# Changing a nanobody against a STAS domain-containing protein

The target is a STAS domain-containing protein from Alphaproteobacteria: MIMPKVQIHVDKEHTVHIDIAGPLNHTTWAAIRRECHELDDLRVVRVNLAGVQSIDSAGIGVLLMIRECAEKKNGRVMITGAMKNPNVNQIVKLAHLDKIFTIE

The starting binder is a nanobody, numbered sequentially along its chain: EVQLVESGGGLVQTGGSLRLSCTASGSLSSLDWLGWYRQVPGTQYELVAGIFTFGFTIYEDSVKGRFTISRDNAKNTLYLQMNSLKPEDTGMYYCAGLILRTVLASWGQGTQVTVSS

Computed backbone of the complex, before any changes:
Amino acid sequence: MIMPKVQIHVDKEHTVHIDIAGPLNHTTWAAIRRECHELDDLRVVRVNLAGVQSIDSAGIGVLLMIRECAEKKNGRVMITGAMKNPNVNQIVKLAHLDKIFTIE
Amino acid sequence: EVQLVESGGGLVQTGGSLRLSCTASGSLSSLDWLGWYRQVPGTQYELVAGIFTFGFTIYEDSVKGRFTISRDNAKNTLYLQMNSLKPEDTGMYYCAGLILRTVLASWGQGTQVTVSS
Repeated sequence: MIMPKVQIHVDKEHTVHIDIAGPLNHTTWAAIRRECHELDDLRVVRVNLAGVQSIDSAGIGVLLMIRECAEKKNGRVMITGAMKNPNVNQIVKLAHLDKIFTIE
Repeated sequence: EVQLVESGGGLVQTGGSLRLSCTASGSLSSLDWLGWYRQVPGTQYELVAGIFTFGFTIYEDSVKGRFTISRDNAKNTLYLQMNSLKPEDTGMYYCAGLILRTVLASWGQGTQVTVSS
């Protein structure tokens, strides 16, 4: 079983980068939820999906919770790396995730 | 694998209503995403409305407020309630289901909706 790997860092421009690798599922939220509550500045959040190997419906829910978290603090979320990852890009196209998320 | 069959299409006047049904041969709950798509001949499919298993819905802008997607897991059926129909809603309507983890899609054969002036 491949476990999700989440790396979170804040750059000098105060952008929060959330890099997700492996499966994006219900276990992914725990690490992200803590940072959501503890970070003072979520004005710009970039969620990089280039390393994601699979997504399930709970994983989509995680992305929605990240968006909600940032929006509660007057921030915005941008999904990155999705177009370069064939499995993620196929889901974006079929489920029209661009209607719910800003996707670069 | 899961077979999807649409019904409920037909000819209706502008301003009328139709309800489309999509019945699955297997369990609808095994599909993470269910959607209604439509196609005008010679064009690509466009999403009309979709629903995730956790209940989140998406609507095409042109149908918001007029169309409602819903599902009944006990009847293994996905619905599209279409109210205030317009001629531009004319097209072949398909239901589709997606298993996200494997990116496996199942498509129905379609049901025609024709809205006359």

All structures and binding effects here are predicted by computer, not measured in a laboratory.

1. What does I58A do to the binder's CDR2, where I58 rests against the target's K99 and I100? Computed binding goes down, so the starting design is kept. Alanine still touches I100 but no longer reaches K99, which suggests that the longer side chain supplies useful packing.

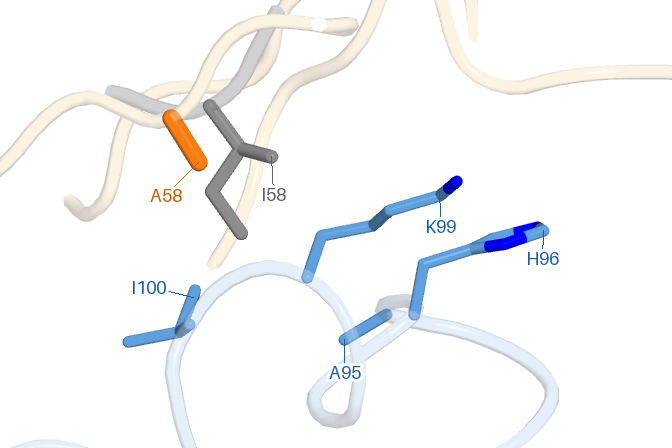
I58A near target H96, K99 and I100, with the old side chain gray, the new one orange and target residues blue. Throughout, dashed lines are the polar contacts of just the one model drawn; a bond that most other predictions lack is treated as absent in the text.

2. How does I58W fare in the same spot, beside the target's K99 and I100? It scores below the starting design. Tryptophan touches both residues and hydrogen-bonds to the K99 backbone, and further contacts form elsewhere. These gains leave the poorer result unexplained.

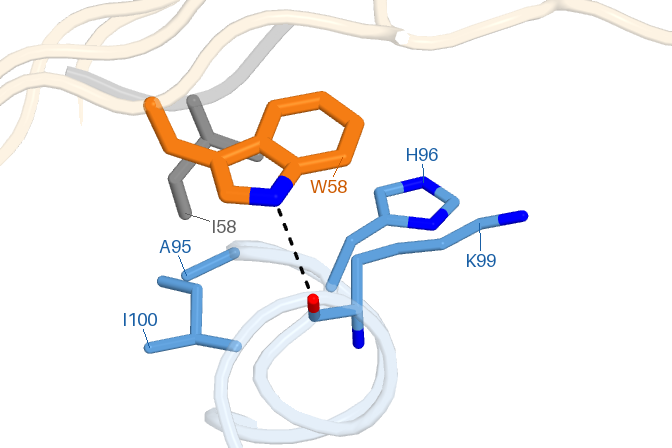
I58W near target H96, K99 and I100.

3. What about F52W+I58L, where CDR2's F52 lies against target I60 and I100, and I58 against K99 and I100? This variant is a poorer predicted binder. W52 adds contacts with target A95 and L97, while L58 keeps the old partners. Shape may matter more than contact area here, though neither change can be blamed alone.

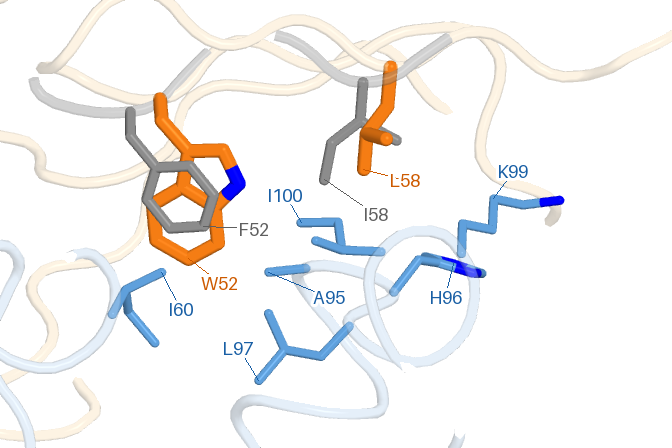
F52W+I58L near target I60, A95, L97, K99 and I100.

4. What follows from F54G, which removes a CDR2 ring lying across target S57, I60 and L64? The change is computed to be unfavorable. Glycine makes no lasting contact with the target, probably leaving a largely nonpolar stretch of helix uncovered.

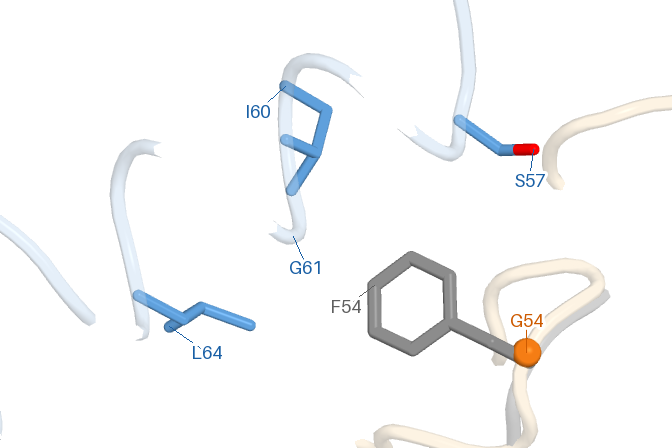
F54G near target S57, I60, G61 and L64.

5. How does L100E affect CDR3, whose leucine sits against target D56, S57 and I91? Computed binding falls sharply, and the binder can no longer be placed with confidence. A plausible reason is that glutamate brings a negative charge close to D56 while giving up nonpolar contact with I91.

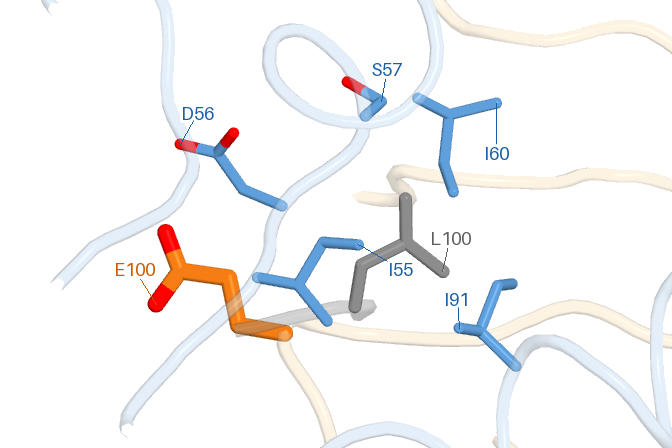
L100E near target D56, S57, I60 and I91.

6. What happens with I58H+L100H, replacing the binder's contacts with target K99 and I100 at one site and D56, S57 and I91 at the other? The pair scores far below the starting design and yields no reliable binding arrangement. Polar histidine rings may be poor substitutes for these greasy side chains, but their separate effects are unknown.

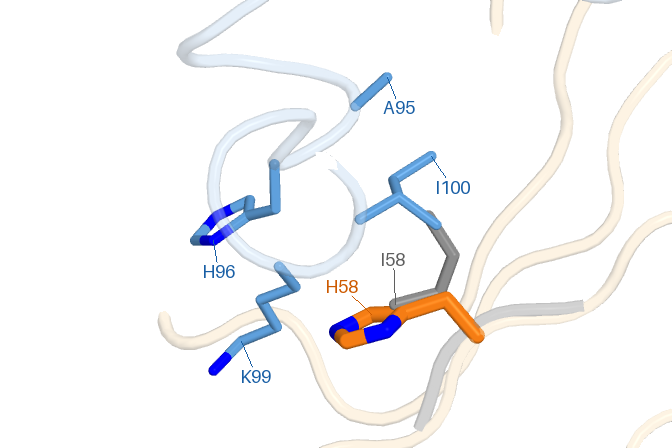
I58H, with the variant laid onto the earlier design's pose, near target H96, K99 and I100.

7. And F52L+F54Y, changing the CDR2 rings that cover target I60 and I100, and S57, I60 and L64, respectively? The result is a much poorer predicted binder, whose position on the target is uncertain. Losing one ring or adding a hydroxyl to the other could upset the fit around I60.

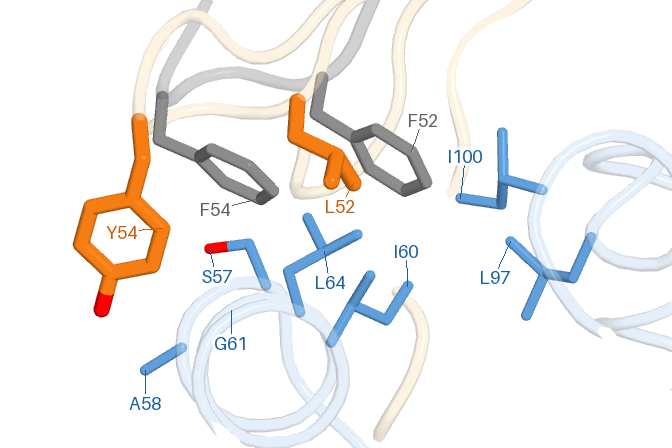
F52L+F54Y near target S57, I60, L64, L97 and I100.

8. What does Y59F do at a CDR2 position that only grazes target K99? Computed binding is essentially unchanged, and the starting design stays. Phenylalanine grazes K99 too, and the binder's F52 picks up target L97. The tyrosine hydroxyl appears to contribute little.

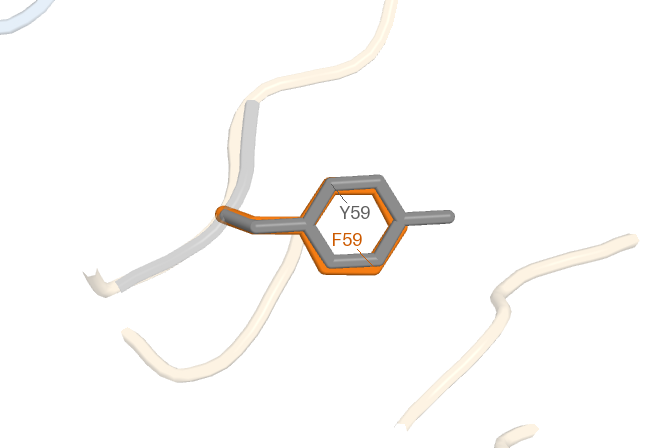
Y59F, with no target residue close enough to be drawn.

9. How does F52I compare with the phenylalanine that contacts target I60 and I100? It scores below the starting design. Isoleucine touches S57 and I60 but misses I100. The binder's F54 also trades target I60 for G61, and I58 loses K99, so the ring at 52 may help position its neighbors.

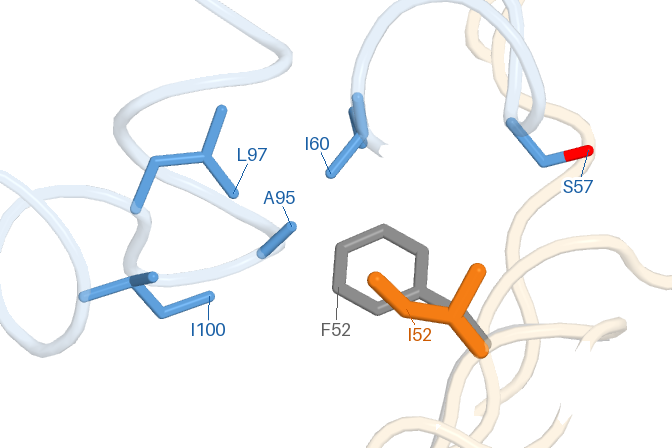
F52I near target S57, I60, L97 and I100.

10. What comes of F52L+Y59R, given F52's contacts with target I60 and I100 and Y59's faint touch on K99? Computed binding drops steeply. L52 keeps only I60, R59 finds no steady partner, and the binder's F54 loses I60. This fits a need for phenylalanine at 52, although the arginine may share responsibility.

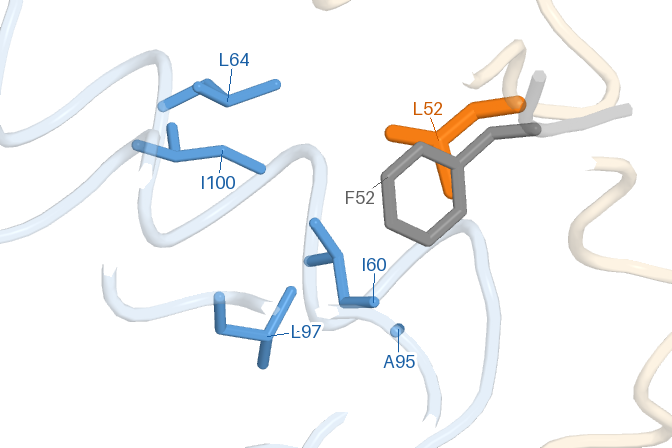
F52L near target I60, L64, L97 and I100.

11. What about F56Y+A105M, where CDR2's F56 meets target L64 and I100 and CDR3's A105 just brushes L94? The pair is computed to be favorable and becomes the best design so far. Y56 keeps the ring's packing and adds a hydrogen bond to target R67, while M105 still only brushes L94. In the framework, Y37 gains packing and a hydrogen bond with target H96, and L47 reaches K99. The R67 bond is a likely contributor, but neither change is tested alone.

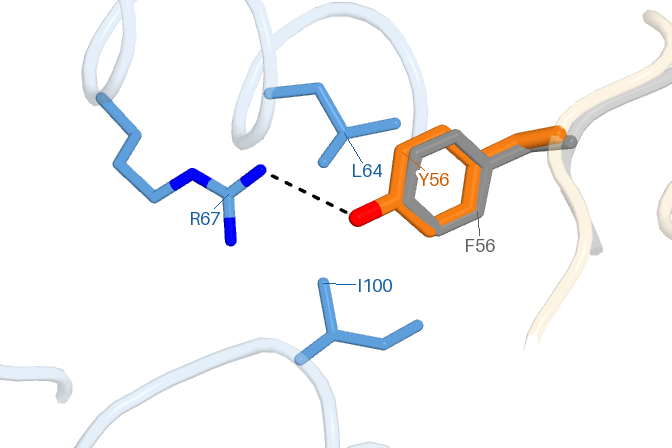
F56Y near target L64, R67 and I100.

12. What is the effect of R101Y in CDR3, where arginine now lightly touches target I55 and D56? It scores level with the best design so far and is not kept. Tyrosine settles against target S54 instead. The positive charge seems to matter little, despite the nearby aspartate.

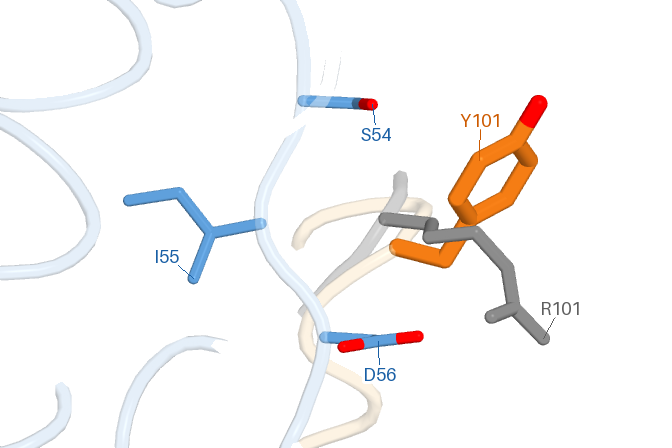
R101Y near target S54, I55 and D56.

13. How does CDR3 respond to L98N+V103R, with L98 resting on target L94 and V103 on N87, Q90 and I91? Computed binding goes down. N98 hydrogen-bonds to the L94 backbone, and R103 hydrogen-bonds to Q90 and lies against Q90 and L94. These bonds may not repay the cost of taking polar groups out of water and losing the nonpolar contacts of L98 and V103.

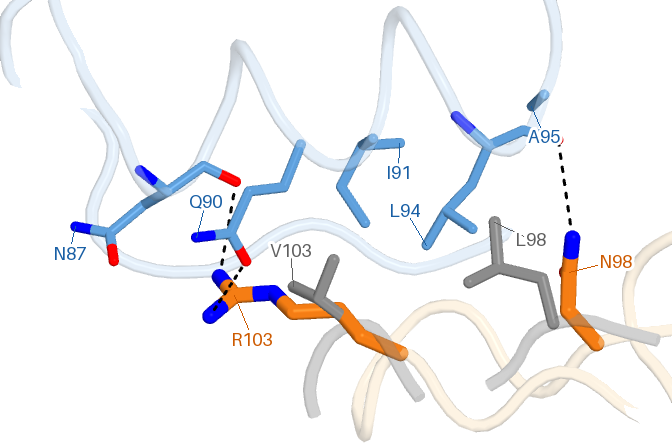
L98N+V103R near target N87, Q90, I91 and L94.

14. What does L100Y bring to the leucine's site against target D56, S57 and I91? The change is computed to be neutral and is left behind. Tyrosine keeps those partners and adds I60. Other contacts shift both ways: the binder's D32 gains a hydrogen bond to target S57, for example, while V103 loses I91. The site apparently has room for a large, uncharged ring.

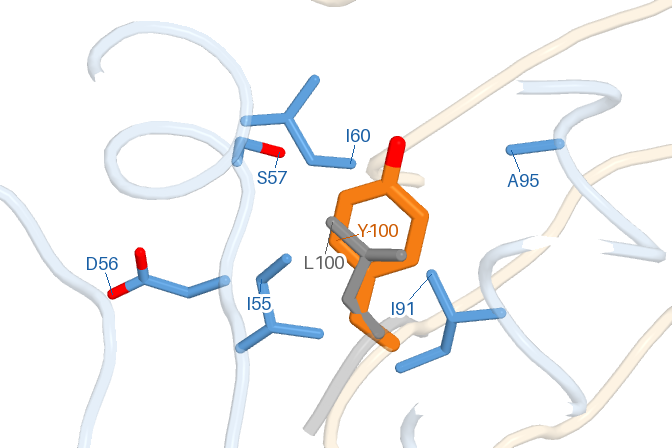
L100Y near target D56, S57, I60 and I91.

15. How does L98I, an isomer swap, play out where the binder's leucine meets target L94? It scores below the best design so far. Isoleucine still touches L94, but the binder's Y37 loses its hold on target H96, and L47 loses K99. Branching closer to the backbone may shift how the framework sits.

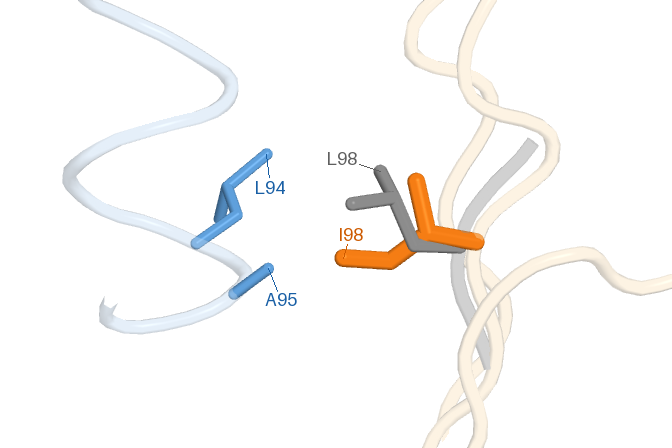
L98I near target L94 and A95.

16. What happens with Y56R+I58L, when Y56 touches target L64 and I100 and bonds to R67, and I58 touches I100? The pair is computed to be strongly unfavorable. L58 contacts K99 and I100, but R56 loses the ring's interactions and puts a positive charge beside R67. Repulsion is a likely cause, though I58L also appears in the unfavorable pair of round 3.

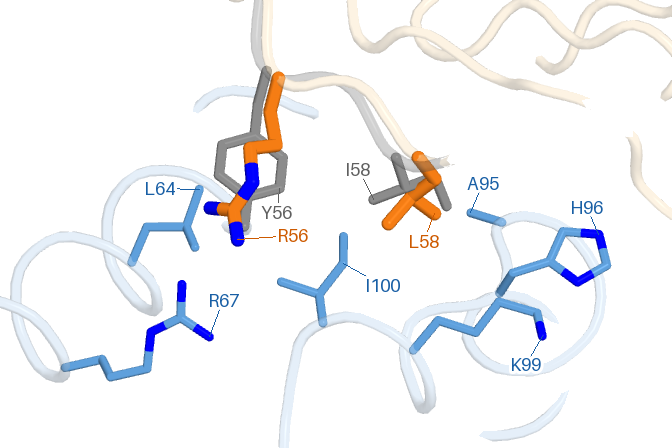
Y56R+I58L near target L64, R67, K99 and I100.

17. What about V103L, at the CDR3 valine touching target N87, Q90 and I91? Computed binding goes up, and this becomes the best design so far. Leucine keeps Q90 and I91 and lets go of N87. It may fit the helix more snugly, but the contacts alone do not explain the gain.

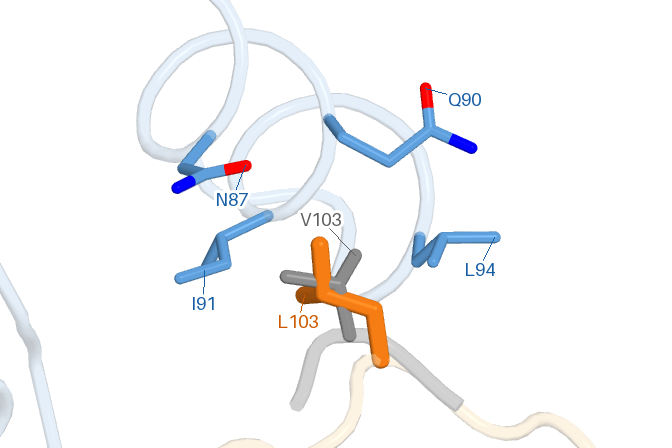
V103L near target N87, Q90, I91 and L94.

18. What does T53D do in CDR2, where threonine hardly reaches target S57? The variant is a better predicted binder and is kept. Aspartate hydrogen-bonds to S57, and the binder's L103 now also touches target L94. A carboxylate is a good partner for a serine hydroxyl, which probably accounts for some of the gain.

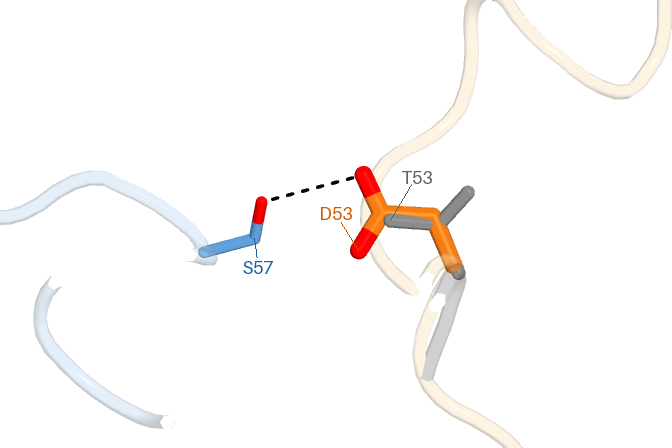
T53D near target S57.

The best design overall carries T53D+F56Y+V103L+A105M. It is a far better predicted binder than the start, with a confidently modelled interface.

Its sequence is: EVQLVESGGGLVQTGGSLRLSCTASGSLSSLDWLGWYRQVPGTQYELVAGIFDFGYTIYEDSVKGRFTISRDNAKNTLYLQMNSLKPEDTGMYYCAGLILRTLLMSWGQGTQVTVSS

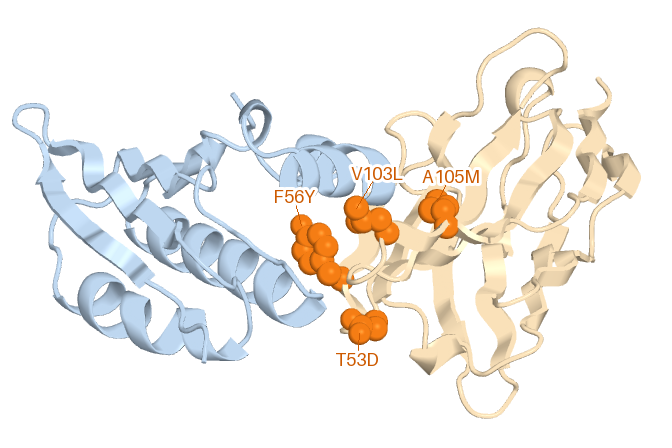
The final complex, with the target pale blue, the binder pale orange and side chains that differ from the start as orange spheres.

So what does this target want from a binder? The predictions favor nonpolar cover for its helices, with well-placed hydrogen bonds alongside. In the binder's CDR2, that means phenylalanines at 52 and 54 over the target surface around I60, L64 and I100, and isoleucine at 58 against K99 and I100. In CDR3, it means leucines at 98 and 103 against target Q90, I91 and L94, and leucine or tyrosine at 100 against D56, S57 and I91.

The favored polar pairings are binder D53 with target S57 and binder Y56 with target R67, the latter gained together with M105. Binder D32 also meets S57, and W33, Y37 and L47 meet the target around A95 and H96, though none of these is varied. Binder positions 59 and 101 tolerate the aromatic swaps made alone there.

The predictions argue against removing the rings at 52 and 54, making 58 much smaller or larger, using isoleucine at 98, trading nonpolar CDR3 contacts for polar ones, and placing like charges beside the target's D56 or R67.